Q: What is the target, and where is its site?

A: It is a glutamyl-tRNA amidotransferase from the Bacteroidota/Chlorobiota group, possibly just one domain of it. The site is a helical surface mixing charged, polar and hydrophobic side chains. All structures and binding outcomes here come from computation, and none is measured.

Q: The target sequence is: MLIETIRKDMQKAKMAKETVKANLLSTLYAEIFTQSKSGKEMTEDDEFKIIRKFIKNADDTIALGVSEEAVTKLNEEKKILEAYLPAQLSKEKIEEIITSLVAEGKTMKEIMPYFKENHNGLYDGRMVSEIVKAKTA

The starting binder, a nanobody, is: QVQLVESGGGLVQPGGSLRLSCAASGSDGKLLRVGWYRQAPGEQRESVASMDSAYGIDYADSVKGRFTISRDNAKNTVALQMNSLKPEDTAVYYCHAVYLDGDDLYEYWGQGTQVTVSS

Backbone model:
Amino acid sequence: MLIETIRKDMQKAKMAKETVKANLLSTLYAEIFTQSKSGKEMTEDDEFKIIRKFIKNADDTIALGVSEEAVTKLNEEKKILEAYLPAQLSKEKIEEIITSLVAEGKTMKEIMPYFKENHNGLYDGRMVSEIVKAKTA
Amino acid sequence: QVQLVESGGGLVQPGGSLRLSCAASGSDGKLLRVGWYRQAPGEQRESVASMDSAYGIDYADSVKGRFTISRDNAKNTVALQMNSLKPEDTAVYYCHAVYLDGDDLYEYWGQGTQVTVSS
Repeated sequence: MLIETIRKDMQKAKMAKETVKANLLSTLYAEIFTQSKSGKEMTEDDEFKIIRKFIKNADDTIALGVSEEAVTKLNEEKKILEAYLPAQLSKEKIEEIITSLVAEGKTMKEIMPYFKENHNGLYDGRMVSEIVKAKTA
Repeated sequence: QVQLVESGGGLVQPGGSLRLSCAASGSDGKLLRVGWYRQAPGEQRESVASMDSAYGIDYADSVKGRFTISRDNAKNTVALQMNSLKPEDTAVYYCHAVYLDGDDLYEYWGQGTQVTVSS
């Protein structure tokens, strides 16, 4: 379970005096802990969703306009969070998949659900959409 | 040991407003997460609004745009401003907090405050 790994990594970061990492992981640990108490069994995919929400919140904060120091900290926090997620599909792999689907006659309407069904959580939805537009224009 | 005490509940007409407050007493650990939950008769307790120390605030879809969570660090209180209240908002509202003390998480619940929205 990811929650146990996060707890151990939090402890290691505290002992190593890595304050940014320790604070981030303690907050993540508390969120997963709280959602695990909801009465519904928590899956590893549920834990990934929480981590992706943390990453999205960091991106939204950067987009609102913050100091360069805050951007640096938020990007470092994102790197820490991303290490817990499964490997993302590369741009090259996404292009390869889309090229194959377009060759089969698929459209955006069919390609976006394909990625959700077969590669859920492993791709940037905006990147997929942009590549499809470029290959079907 | 932390104690959480809610206040501000009551009876209000549809379309009205209430402001709930949660006061924390005691001083243990580091506050990591605070929020409001509610439980209507015959329903499971559900999250309404939450605030964490890193990235922000979450609301249940049913209350977005109507409810606002805020924190007053000087008074060590958390508030829930509830506007445009509807009969379906009728419930007991609970304050919830999660603290880190040492390496362990501790959660605390308030006793609850009744909110009733009825004509």

How are the residues numbered?

A: Sequentially along each chain, without an antibody numbering scheme. Each candidate is compared with the parent sequence, the best design so far.

Q: What does editing leucine 32 to serine in CDR1 do?

A: The candidate is a far poorer predicted binder. Leu32 packs against the target's Ser26 and Ala30, whereas the serine version yields no reliable pose. Serine is probably too short to fill that space.

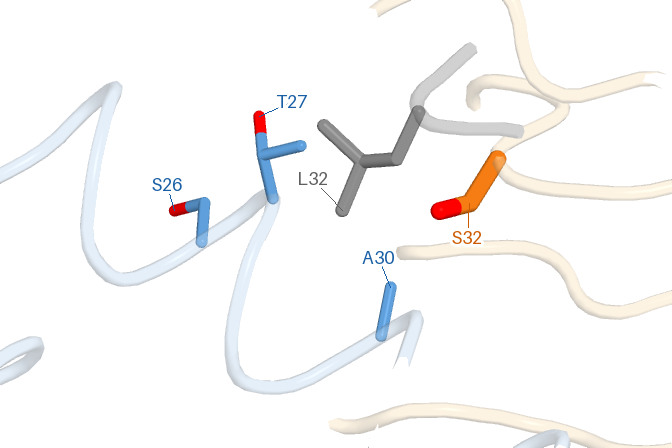
Leucine 32 to serine beside target Ser26, Thr27 and Ala30, with the old side chain gray, the new one orange and target residues blue. Each close-up shows one of several predicted models, with close polar atoms joined by dashes; the text goes by what most predictions agree on, which may be fewer bonds.

Q: And arginine 33 to tyrosine, next door?

A: It ranks far worse. Arg33 forms a salt bridge with the target's Glu31 and rests against Thr34. With tyrosine, the complex cannot be modelled confidently, plausibly because a neutral ring cannot replace that charge pairing.

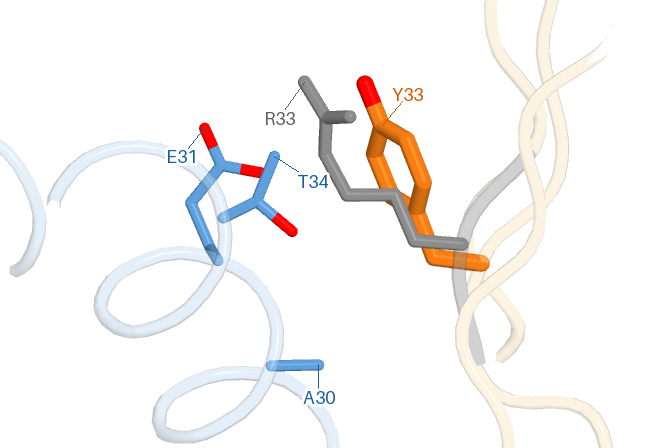
Arginine 33 to tyrosine, with target Ala30, Glu31 and Thr34.

Q: What about lysine 30 to arginine with leucine 32 to glutamate?

A: The pair ranks about the same, so the parent sequence stays. Arg30 keeps lysine's hydrogen bond to the target's Asn23 and also reaches Ser26. Glu32 packs where leucine does and hydrogen-bonds to the target's Ser26 and Thr27, while the binder's Arg33 loses its packing on Glu31. The extra polar contacts bring no net gain.

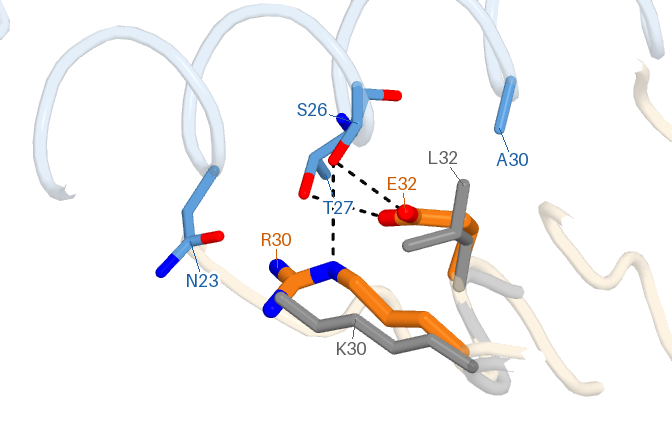
Lysine 30 to arginine and leucine 32 to glutamate, with target Asn23, Ser26, Thr27 and Ala30.

Q: In CDR3, how do leucine 105 to threonine and glutamate 107 to methionine fare?

A: Together they are computed to be strongly unfavorable. Leu105 lies against the target's Tyr29, Ala30 and Phe33, and Glu107 also touches Phe33. The candidate has no dependable pose. Small, polar threonine may cover that hydrophobic patch poorly, but either edit could be responsible.

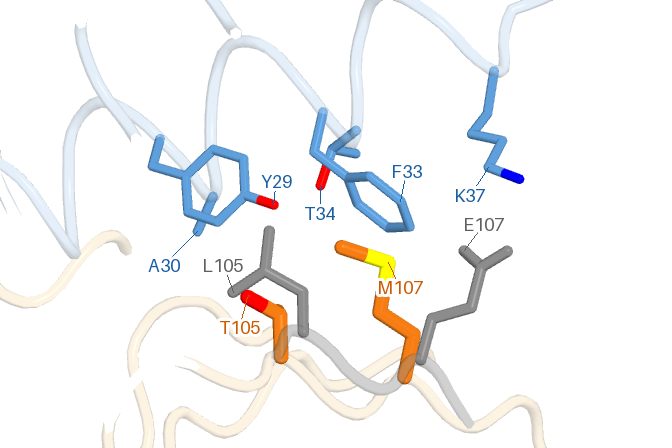
Leucine 105 to threonine and glutamate 107 to methionine, laid onto the parent's pose, with target Tyr29, Ala30, Phe33, Thr34 and Lys37.

Q: What happens with glycine 102 to aspartate?

A: It ranks worse. Gly102 hydrogen-bonds through its backbone to the target's Lys14. Aspartate might seem a natural partner for lysine, yet the candidate's placement is uncertain. The loop may need glycine's flexibility or small size.

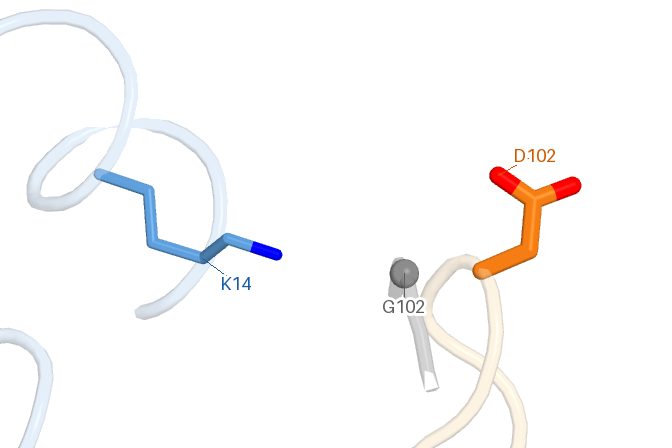
Glycine 102 to aspartate, with target Lys14.

Q: And serine 53 to glutamine in CDR2, with leucine 105 to isoleucine?

A: This is a much poorer predicted binder. In the parent sequence, Ser53 hydrogen-bonds to the target's Thr27 and Leu105 covers the patch around Phe33. No trustworthy pose emerges after the edits. Glutamine's length or isoleucine's earlier branching could spoil the fit, and their effects cannot be separated.

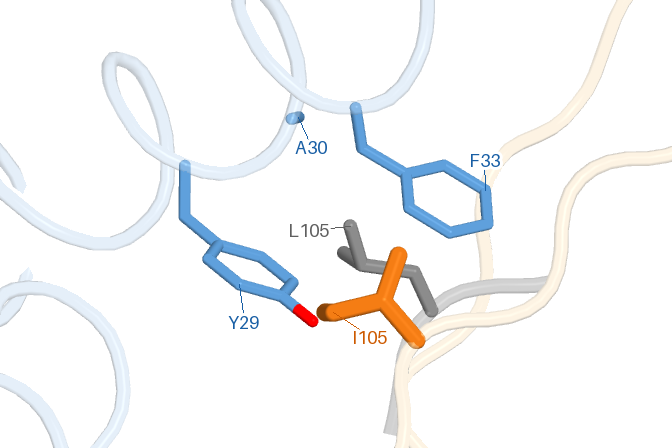
Leucine 105 to isoleucine, with target Tyr29, Ala30 and Phe33.

Q: What comes of leucine 32 to glutamate with glycine 56 to asparagine?

A: The candidate ranks better and becomes the parent sequence. Glu32 preserves the packing on the target's Ser26 and Ala30 and adds a hydrogen bond to Ser26. Asn56 grazes the target's Asn57, where glycine makes no steady contact. CDR2 also shifts: Asp52 no longer sits close to the target's Glu31, Ala54 loses its packing on Thr27, and Tyr55 loses its packing on Phe54. Neither edit can be credited alone.

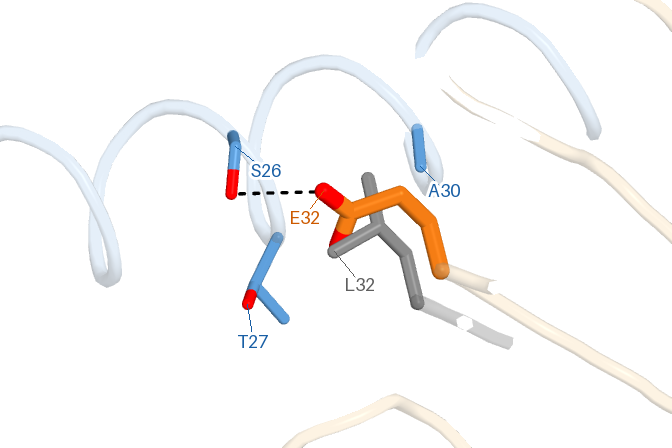
Leucine 32 to glutamate, with target Ser26, Thr27 and Ala30.

Q: What if the charge is reversed, glutamate 32 to lysine?

A: That is computed to be unfavorable. Lysine makes the same hydrogen bond to the target's Ser26 and the same packing on Ser26 and Ala30, so the contacts do not explain the drop.

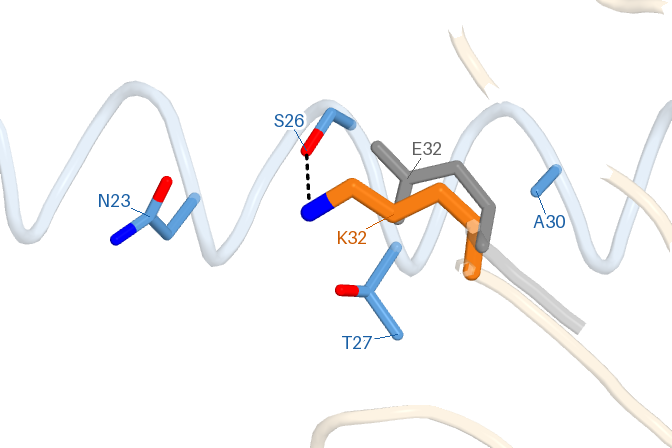
Glutamate 32 to lysine, with target Asn23, Ser26, Thr27 and Ala30.

Q: How does glutamate 107 to isoleucine do?

A: It ranks far worse, with no convincing pose. Glu107 only brushes the target's Phe33 and Lys37, so its direct contacts hardly account for this. Its negative charge may matter near that lysine, which would also fit the earlier candidate carrying methionine here.

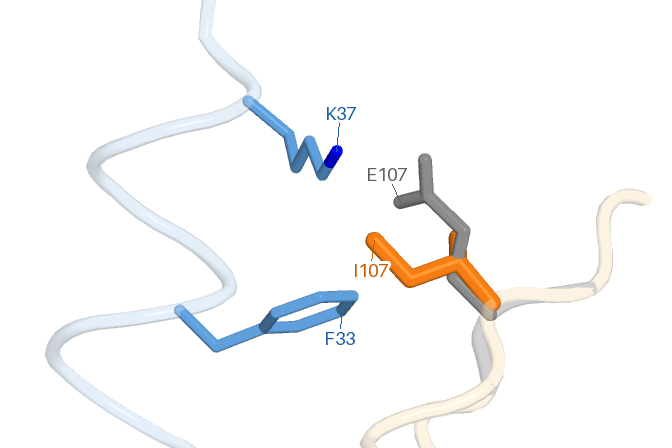
Glutamate 107 to isoleucine, laid onto the parent's pose, with target Phe33 and Lys37.

Q: And aspartate 52 to asparagine?

A: This gives a better predicted binder, and the edit is carried forward. Both side chains pack on the target's Thr27, so the contacts show no clear cause. Asparagine keeps the shape while dropping the charge, which may suit a surface bearing the target's acidic Glu31.

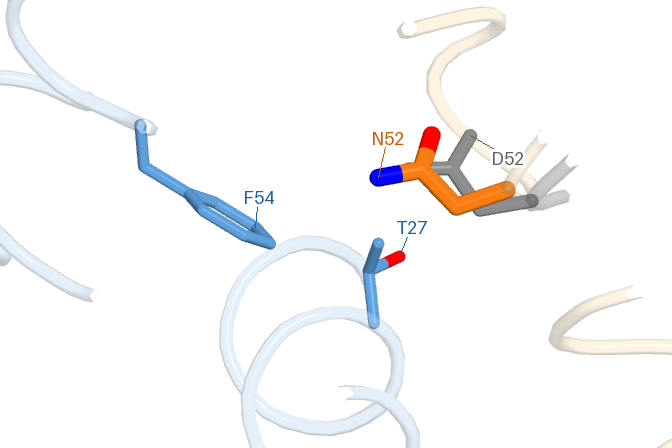
Aspartate 52 to asparagine, with target Thr27 and Phe54.

Q: What about leucine 100 to isoleucine with glycine 102 to valine?

A: The combination is computed to be very unfavorable. Leu100 touches the target's Met10 and Tyr29; isoleucine keeps Tyr29 but trades Met10 for Ser26. Val102 retains the backbone bond to the target's Lys14. Elsewhere, the binder's Lys30 loses its hydrogen bonds to Asn23 and Ser26, and its Val98 leaves Phe33. New polar contacts, including a salt bridge from Glu107 to the target's Lys37, apparently do not compensate. Either branched residue could be distorting the loop.

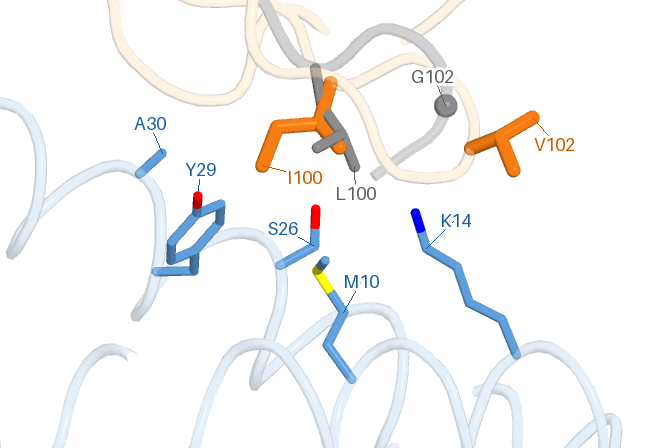
Leucine 100 to isoleucine and glycine 102 to valine, with target Met10, Lys14, Ser26, Tyr29 and Ala30.

Q: How does asparagine 56 to arginine compare?

A: It is a poorer predicted binder. Arginine still packs on the target's Asn57 but brings a positive charge close to the target's Lys53, so repulsion is a likely cause. The binder's Arg33 also loses its packing on Glu31.

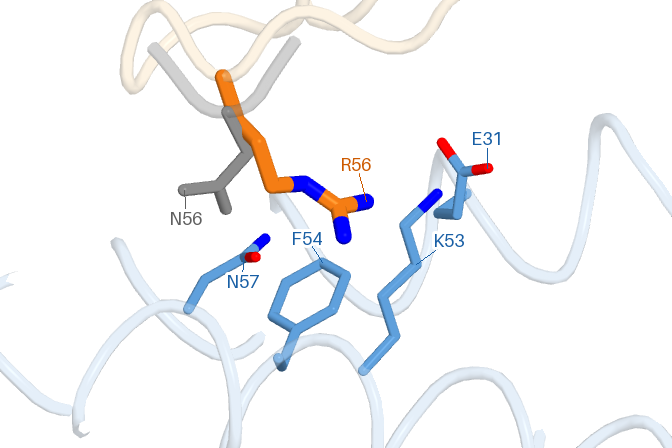
Asparagine 56 to arginine, with target Glu31, Lys53, Phe54 and Asn57.

Q: And serine 53 to alanine with alanine 54 to leucine?

A: These edits are computed to be favorable, and both enter the parent sequence. Position 53 gives up its hydrogen bond to the target's Thr27, keeping only a light touch. Leu54 packs on the target's Thr27 and Phe54, where alanine just skims Thr27. The binder's Glu32 also gains a bond to the Thr27 backbone. Added hydrophobic contact plausibly outweighs the lost bond, though neither edit appears alone.

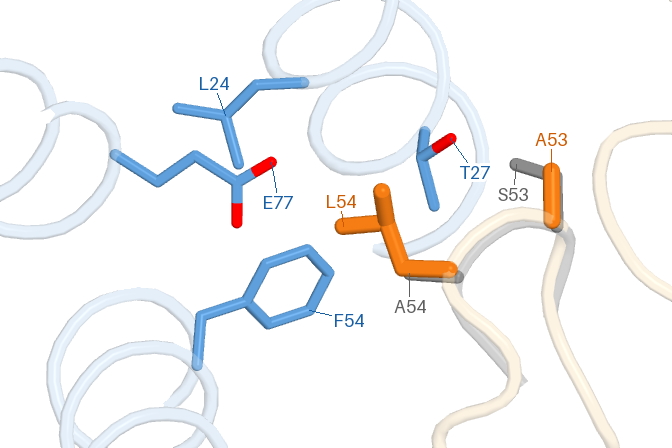
Serine 53 to alanine and alanine 54 to leucine, with target Leu24, Thr27, Phe54 and Glu77.

Q: What do asparagine 56 to tyrosine and aspartate 103 to serine do?

A: The ranking is essentially unchanged, and neither is kept. Tyr56 adds the target's Phe54 to the existing contact with Asn57. Ser103 preserves aspartate's hydrogen bond to the target's Gln11 and its backbone bond to Arg7, but loses the salt bridge with Lys14. A gain and a loss may cancel, or both may matter little.

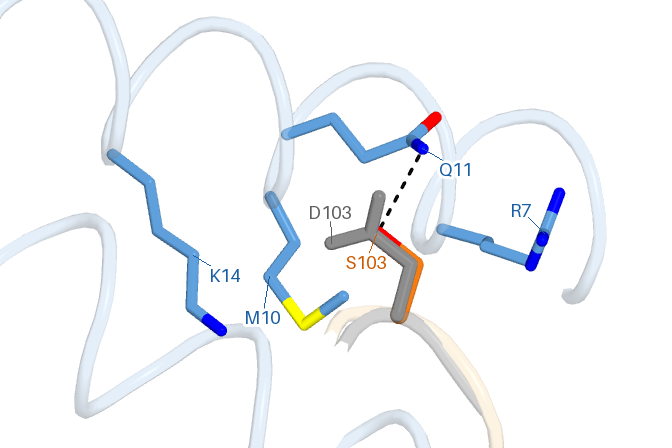
Aspartate 103 to serine, with target Arg7, Met10, Gln11 and Lys14.

Q: And glutamate 32 to serine?

A: It ranks much worse. Glu32 hydrogen-bonds to the target's Ser26 and Thr27 and packs on Ser26 and Ala30, while serine scarcely reaches Ala30. The binder's Arg33, Val98 and Asp103 lose contacts too. As when serine replaces leucine here, a short side chain seems unable to support the interface.

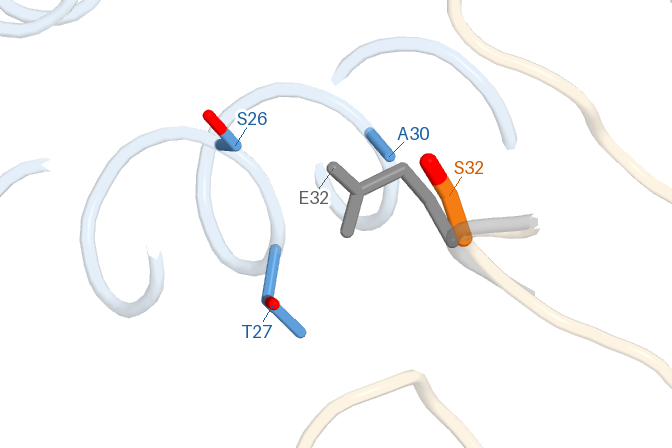
Glutamate 32 to serine, with target Ser26, Thr27 and Ala30.

Q: Which design is best overall?

A: The one carrying Glu32, Asn52, Ala53, Leu54 and Asn56. It is a far better predicted binder than the start, with a confidently modelled interface.

Its sequence is: QVQLVESGGGLVQPGGSLRLSCAASGSDGKLERVGWYRQAPGEQRESVASMNALYNIDYADSVKGRFTISRDNAKNTVALQMNSLKPEDTAVYYCHAVYLDGDDLYEYWGQGTQVTVSS

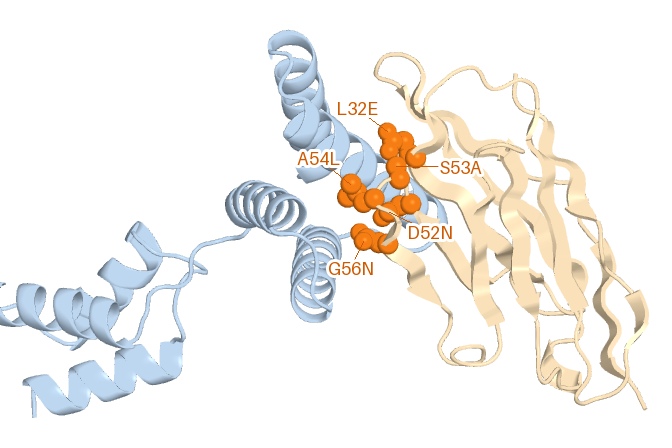
The whole final complex, with the target pale blue, the binder pale orange and side chains that differ from the start as orange spheres.

Q: What does this target want from a binder?

A: In CDR1, the predictions favor a side chain at 32 long enough to pack on the target's Ser26 and Ala30, with glutamate preferred to lysine. Arg33 pairs with the target's Glu31, and Lys30 bonds to Asn23 and Ser26.

In CDR2, they favor neutral Asn52 and the Ala53 and Leu54 pair over the target's Thr27 and Phe54. Position 56 suits an uncharged residue, while Asp58 pairs with the target's Lys53.

In CDR3, they favor keeping Gly102, Glu107 and the leucines at 100 and 105, which cover the target's Met10, Tyr29, Ala30 and Phe33, although those leucines are only edited alongside other positions. Asp103 and Asp104 meet the target's Lys14 and Arg7.

The predictions argue against serine at 32, tyrosine at 33, arginine at 56, aspartate at 102 and isoleucine at 107.